# Mutations in a nanobody designed against an Asl1-like glycosyl hydrolase domain

The target was the Asl1-like glycosyl hydrolase catalytic domain-containing protein of Klebsiella quasipneumoniae.

Target sequence: MNYVDWVVNRYKNYNVTYEIYNEWWSKDIKGYNLDRIMMSANNYVELIKETSEKIHSISPNAKIIAGSLNPLDRRHVYWLEVMMQNGLMNYVDGISIHPYSVNDPDIDFKKIDNFQEEITKRFNNGKTVGIYITEMGYSNSRKGKINALEQEQYIAKYIRLVNSRPYIKGIWWYQLINEKNTTEYESNLGLLNSDLSEKSIMKGFISR

Starting nanobody (the binder), numbered sequentially rather than by an antibody scheme: EVQLVESGGGLVQAGGSLRLSCVASGIISGFYDLAWYRQPPGNERDWVATINPVFTNYADSVKGRFTVSRDNAKNTLYLQMNSLEPEDTATYYCWDYFTDIWGQGTLVTVSS

In silico complex, binder last:
Amino acid sequence: MNYVDWVVNRYKNYNVTYEIYNEWWSKDIKGYNLDRIMMSANNYVELIKETSEKIHSISPNAKIIAGSLNPLDRRHVYWLEVMMQNGLMNYVDGISIHPYSVNDPDIDFKKIDNFQEEITKRFNNGKTVGIYITEMGYSNSRKGKINALEQEQYIAKYIRLVNSRPYIKGIWWYQLINEKNTTEYESNLGLLNSDLSEKSIMKGFISR
Amino acid sequence: EVQLVESGGGLVQAGGSLRLSCVASGIISGFYDLAWYRQPPGNERDWVATINPVFTNYADSVKGRFTVSRDNAKNTLYLQMNSLEPEDTATYYCWDYFTDIWGQGTLVTVSS
């Protein structure tokens, strides 16, 4: 029994959403090479098709999401669009994103709104494409990008902007302050839980 | 910085043809996501067509009559409009998805 069969059988009596492969794009996308983007997208669609069939053979009503893309990166958006043109939405219930940034959330959400609207219009016949923010966080490292006060303000604003958008189906906050082990994220199936020292900030900002 | 300049608008009789141009600067060659929108008099902007390296699509109202294309050497987006109808009367805009930059628009008037 492979890992997928074991996990799906273990949780088949729960209401589970499965994200297929974290950050597939990182394997093959280098620079601005369109051929690599196309190859990566085509290979990932095949994996998603095969894996969704396995999941649904055990748990017919399981929700499936995929992508783990950064919608703020042109390469990732083209990568997703290749997959959607090739019928990705036949195999998934929504698109997952990892929209890491050092920018004010107001700037990023203008781009995320445009992203969601355009893929809905272009590939889903105007039927809202649900978005899952399966990884997000701000670093306050001593490298001077965002200080601790800005981080707290940005996290709070981010959550408010998420809550005002019906197309965003969930958010799982990833704490980056101490850069500790994050593998627990995968084992909790869409719950970011880390034993990083910033648990109080995480608990305060992860809400519906 | 992205800059978009439309041209080619004018007065044309119903059933006629017109080609619009959008000259784009500041976009990395081969990595573009450009769209044509139109704003009929007194109405909101409506999507017309989109082109990027992997996708081309059209609004149902123009499909089969309008063709979008791009000349990368000239950084120019084209909209070939055939079989024009009075309902196609609008100011036509070019838009860059990633920067949310609009051109100034070019007016198309289709007489009955």

All structures and changes in binding were predicted computationally, and none was confirmed by measurement.

Trial 1. F55D+F98M altered two aromatic residues of the binder. F55, in CDR2, had packed against target Q85, R122 and F123, and F98, in CDR3, against target R74 and V77. The predicted call was much worse, and the starting design remained the parent sequence. No reliable complex could be modelled. Losing either ring may have removed important packing, but the two effects could not be separated.

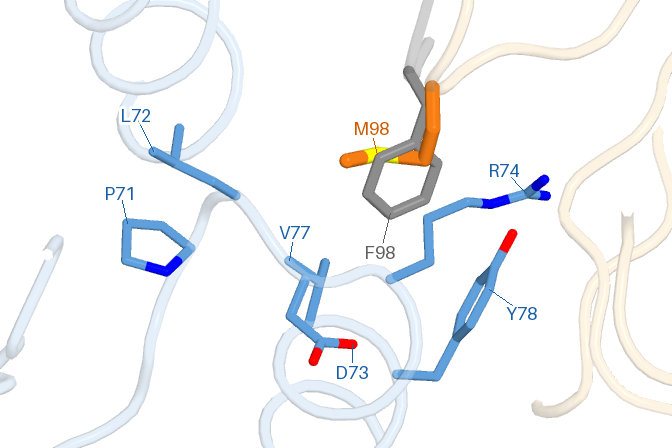
F98M is shown with target L72, D73, R74 and V77, the old side chain in gray, the new one in orange and the target's residues in blue. These views use one predicted model apiece and draw its polar contacts as dashes; a bond that most other predictions lack is treated as absent in the text.

Trial 2. T50S removed a methyl group from a CDR2 residue that only grazed target R122. It was evaluated for its effect on binding, and the prediction was neutral, so the parent sequence was kept. Serine made the same marginal contact, suggesting that the methyl contributed little in this setting.

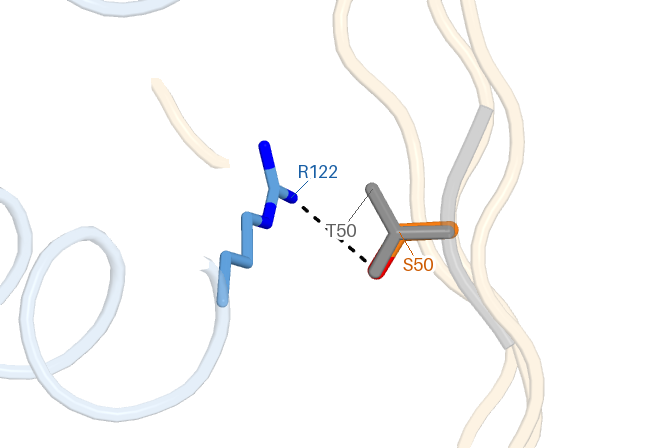
T50S is shown with target R122.

Trial 3. P53K replaced a CDR2 proline that rested on target L34 and Y78. With it installed, the nanobody was predicted to be a far inferior binder, and the mutation was discarded. The model found no dependable binding arrangement. A flexible, charged lysine probably suited this nonpolar contact poorly, and the loop may have needed proline's rigidity.

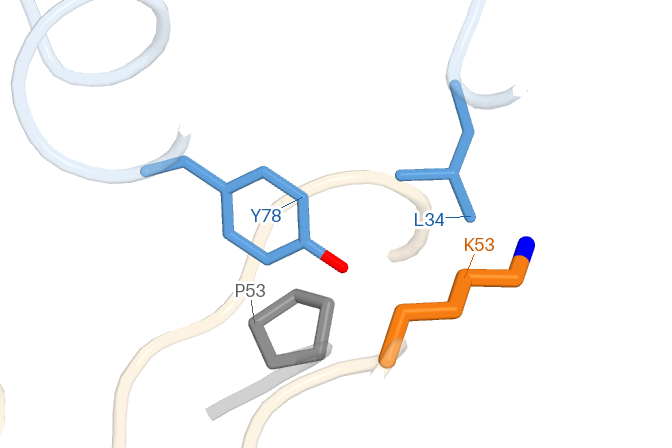
P53K is shown with target L34 and Y78.

Trial 4. N52T+T99D changed CDR2 residue N52, which hydrogen-bonded to target E81, and CDR3 residue T99, which lay just within reach of target R74. Once these mutations were made, binding was expected to be much better, and the variant became the parent sequence. T52 packed against target Y78, while D99 formed salt bridges with target R74 and K111. Binder W47 and F55 also gained packing. A carboxylate between two positive side chains offered a plausible explanation, although neither mutation was tested alone.

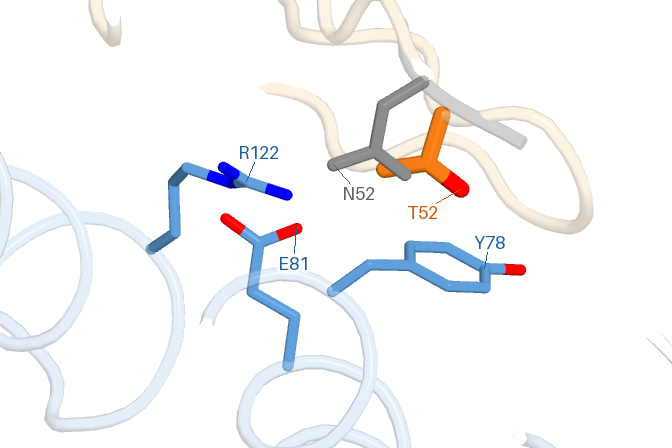
N52T is shown with target Y78, E81 and R122.

Trial 5. F31L+Y32L replaced adjacent aromatic residues in CDR1. Binder F31 had contacted target Y32, L34, I37 and Y78, and binder Y32 had lain against target R74. The computed verdict was essentially unchanged binding, and the parent sequence stood. L31 packed against target L34, R74, R75 and Y78, whereas L32 had no lasting partner. Binder I27, V54 and F55 gained contacts as framework Y37 and W47 lost some, so the changes may have balanced.

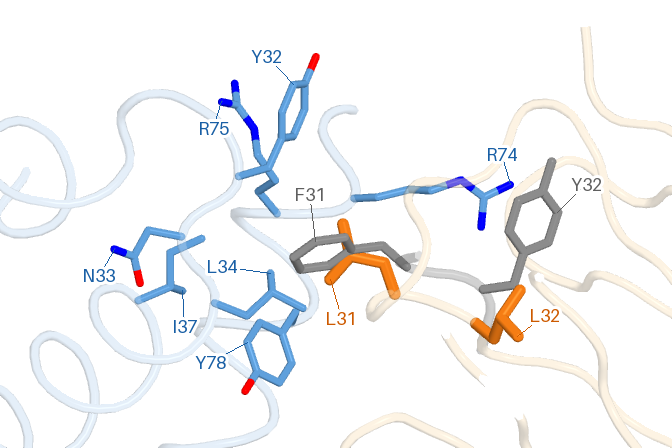
F31L+Y32L is shown with target Y32, L34, I37, R74, R75 and Y78.

Trial 6. F55Y+N57K modified CDR2, where F55 packed against target E81, V82, Q85 and F123 and N57 hydrogen-bonded to target Q85 and R122. The predicted call was worse, and the pair was dropped. Y55 contacted only target R122 and F123, K57 made no persistent contact, and framework Y37 lost its hydrogen bonds to target E118 and K121. Lysine may have been repelled by target R122, though the added hydroxyl at position 55 could also have disturbed the fit.

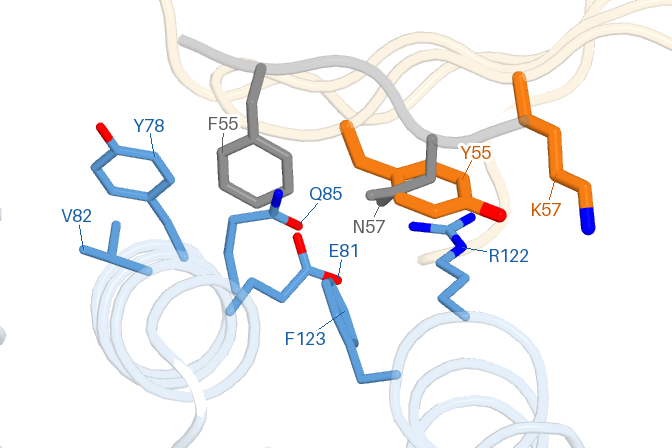
F55Y+N57K is shown with target E81, V82, Q85, R122 and F123.

Trial 7. T52S+D100Y changed CDR2 residue T52, which packed against target Y78, and CDR3 residue D100, which formed a salt bridge with target K110. The pair was evaluated computationally as strongly unfavorable and was not retained. S52 only brushed target E81, while Y100 lay against target N114 and hydrogen-bonded to the backbone of target F115. These contacts apparently did not repay the loss of a charge pair and of the threonine's packing.

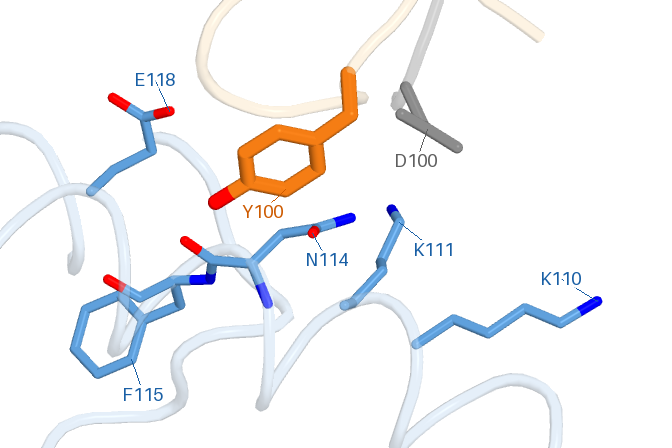
D100Y is shown with target K110, K111, N114, F115 and E118.

Trial 8. F55P+D100N replaced the CDR2 ring lying on target E81, V82, Q85 and F123 and neutralized the CDR3 partner of target K110. With both installed, the nanobody was modelled as a far inferior binder, leaving the parent sequence unchanged. No trustworthy complex emerged. Proline could have distorted the loop as well as reducing its packing, and asparagine could not form a salt bridge.

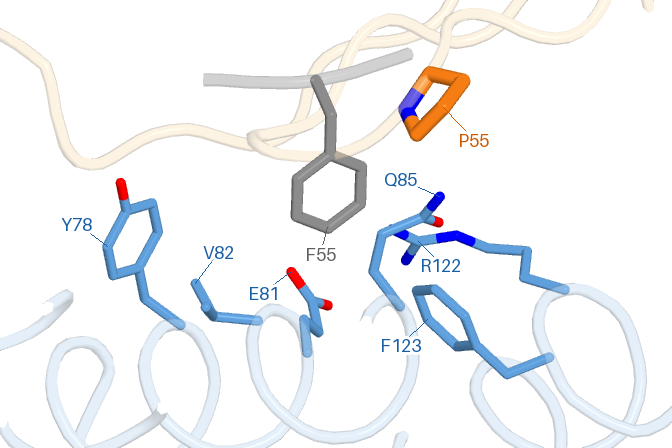
F55P is shown with target E81, V82, Q85, R122 and F123.

Trial 9. N57H exchanged the CDR2 amide that hydrogen-bonded to target Q85 and R122 for an imidazole. When it was made, binding was predicted to be poorer, and asparagine was kept. H57 held no stable contact, and framework Y37 and W47 lost interactions, although CDR1 gained some. The bulkier ring probably could not reproduce the amide's hydrogen-bond geometry.

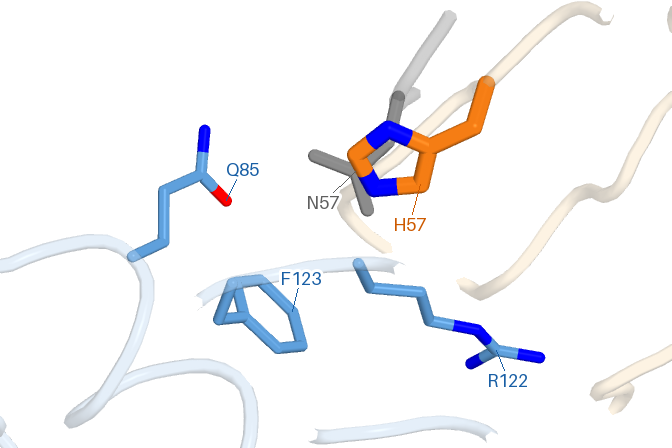
N57H is shown with target Q85, R122 and F123.

Trial 10. F31L+V54K changed CDR1 residue F31, which contacted target Y32, L34, I37 and Y78, and CDR2 residue V54, which packed against target M38 and Y78. The predicted verdict was improved binding, and both mutations entered the parent sequence. L31 and K54 each packed against target L34, and binder T50 gained a hydrogen bond to target E118. That bond may have helped, but the sparser contacts at the mutated positions did not explain the gain.

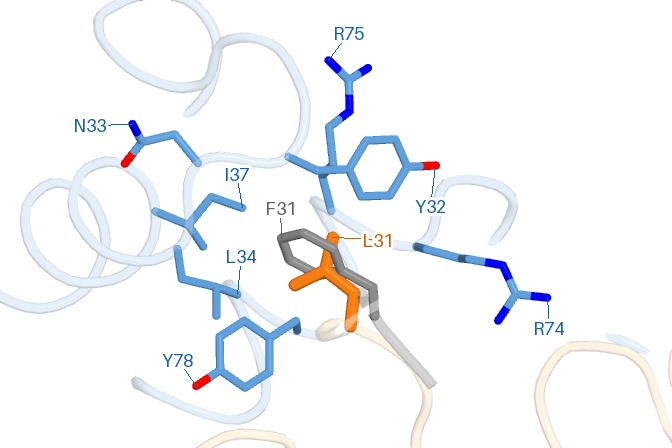
F31L is shown with target Y32, L34, I37, R74, R75 and Y78.

Trial 11. T50N+F98Q altered CDR2 residue T50, now hydrogen-bonded to target E118 and packed against target R122. It also altered CDR3 residue F98, which lay on target L72, D73, R74 and V77 and made a backbone hydrogen bond to target K111. The computed call was much worse, and neither mutation was kept. The binder could not be placed with confidence. Glutamine probably substituted poorly for the ring's broad nonpolar face, and asparagine may have disrupted the bond to target E118.

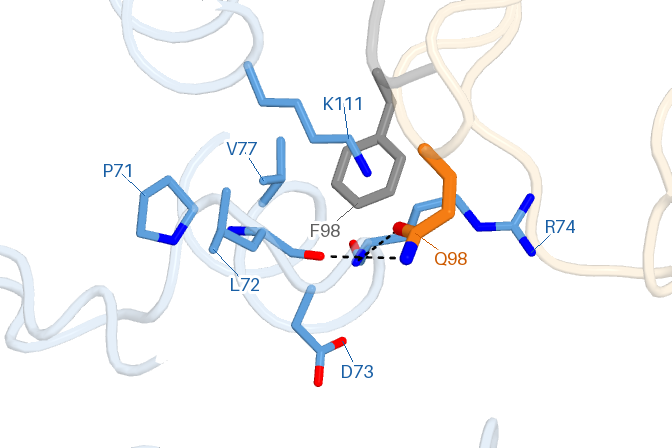
F98Q is shown with target L72, D73, R74, V77 and K111.

Trial 12. P53D+F98Y put a charge in place of the CDR2 proline on target L34 and Y78, and added a hydroxyl to the CDR3 ring on target L72, D73, R74 and V77. The pair was evaluated for binding, predicted to be strongly unfavorable and set aside. Again no credible complex was obtained. As with P53K, replacing the proline with a charged residue may have been sufficient, so the effect of tyrosine remained unknown.

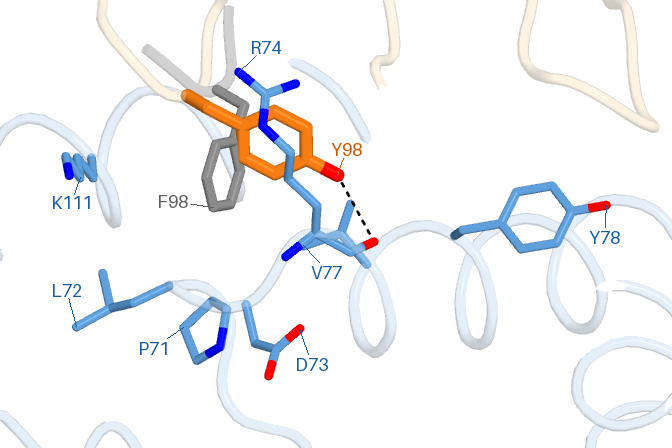
F98Y is shown with target L72, D73, R74, V77 and Y78.

Trial 13. K54L replaced the CDR2 lysine that packed only against target L34. With it installed, the nanobody was predicted to be a superior binder and became the parent sequence. L54 reached target L34, M38, Y78 and V82, a hydrophobic patch that probably suited a branched hydrocarbon better than a charged chain. Binder D33 also left the like-charged target E81 and exchanged its salt bridge with target R122 for one with target R74, adding a hydrogen bond to target Y78.

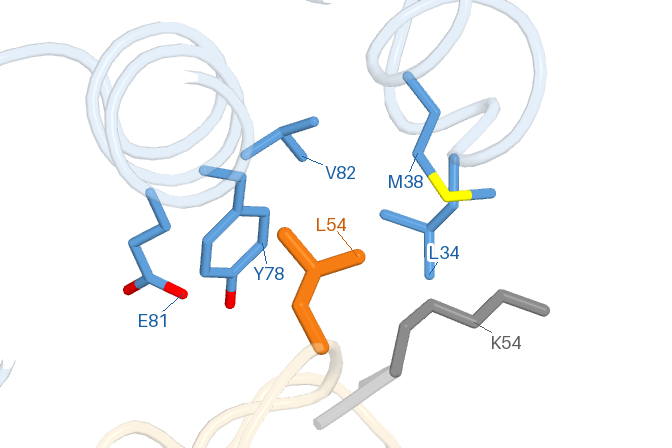
K54L is shown with target L34, M38, Y78, E81 and V82.

Trial 14. T50S+N57Q changed two CDR2 residues that packed against target R122, with T50 hydrogen-bonded to target E118 and N57 to R122 itself. Once both were made, binding was expected to be much poorer, and the parent sequence was retained. S50 lost the bond to target E118. Q57 bonded to target R122 and reached target F123, but binder Y37 and T52 lost hydrogen bonds. The longer amide may have displaced its neighbors. T50S could not be cleared, however, because its earlier neutral result came when T50 made almost no contact.

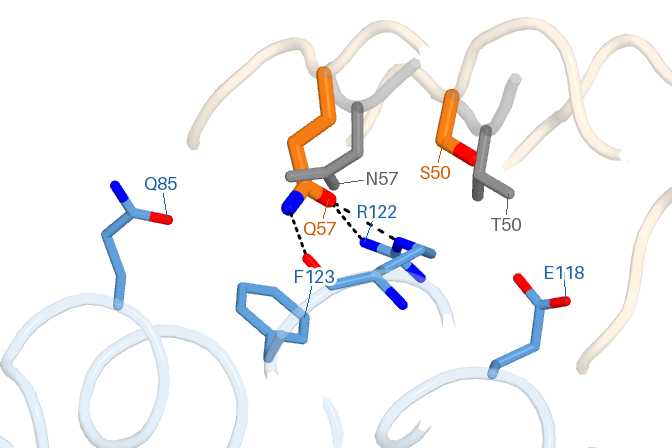
T50S+N57Q is shown with target Q85, E118, R122 and F123.

Trial 15. F55G+Y97S removed two rings. F55, in CDR2, had packed against target E81, V82 and Q85. Y97, in CDR3, had hydrogen-bonded to target E81, made a backbone hydrogen bond to target N114 and lain against target E118. The predicted verdict was greatly reduced binding, and the pair was rejected. G55 had no consistent partner, and S97 kept only target E118. The binder shifted and its D33 lost contact with target R74 and Y78, suggesting that one or both rings had held it in position.

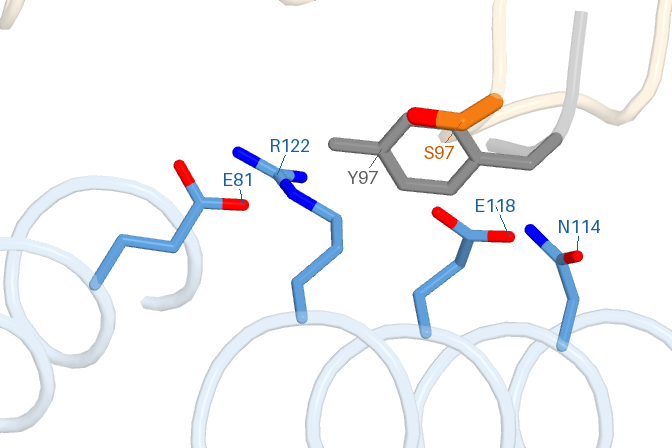
Y97S is shown with target E81, N114, E118 and R122.

Trial 16. T52R+L54N altered CDR2, where T52 hydrogen-bonded to target E81 and L54 covered target L34, M38, Y78 and V82. The predicted call was much worse, and the parent sequence stayed. Modelling gave no convincing complex. Arginine may have been too large for the threonine's site, while asparagine was short and polar for the hydrophobic patch.

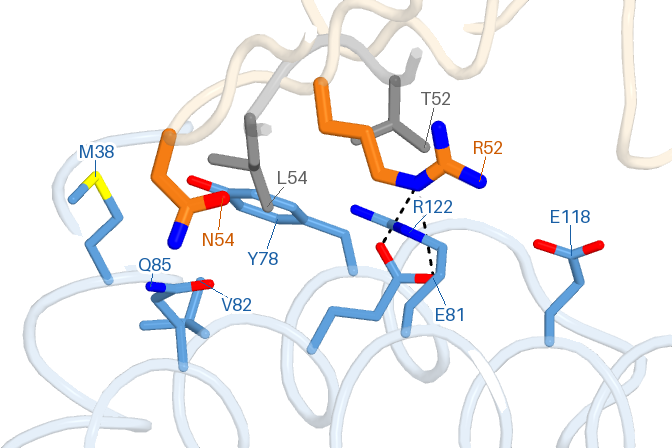
T52R+L54N is shown with target M38, Y78, E81, V82 and R122.

The best design came from trial 13 and carried F31L+N52T+V54L+T99D relative to the start. It was predicted to bind far better than the starting nanobody, with a confidently modelled interface.

Final sequence: EVQLVESGGGLVQAGGSLRLSCVASGIISGLYDLAWYRQPPGNERDWVATITPLFTNYADSVKGRFTVSRDNAKNTLYLQMNSLEPEDTATYYCWDYFDDIWGQGTLVTVSS

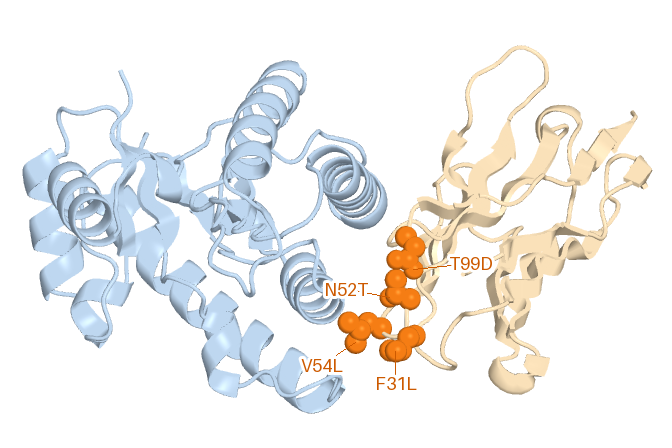
The whole final complex is shown with the target in pale blue, the binder in pale orange and the side chains that differ from the start as orange spheres.

Against this target, the predictions favored a nonpolar CDR2 surface, with P53 on target Y78 and L54 across target L34, M38, Y78 and V82. They also favored keeping three rings: F55 on target E81, V82 and Q85, Y97 against target E118, and F98 on target L72, D73, R74 and V77. These rings were only ever changed in pairs of mutations, so their individual importance remained uncertain. Binder position 31 accepted leucine in place of phenylalanine.

The favored polar contacts came from short side chains. Binder D33 and D99 paired with target R74, D99 also paired with target K111, and D100 hydrogen-bonded to target N114. Binder T50, T52 and N57 bonded to target E118, E81 and R122, respectively, supported by framework Y37 and W47. The predictions argued against a charge in place of P53 or a larger residue in place of N57 and, less directly, against removing the three rings or the carboxylate of D100.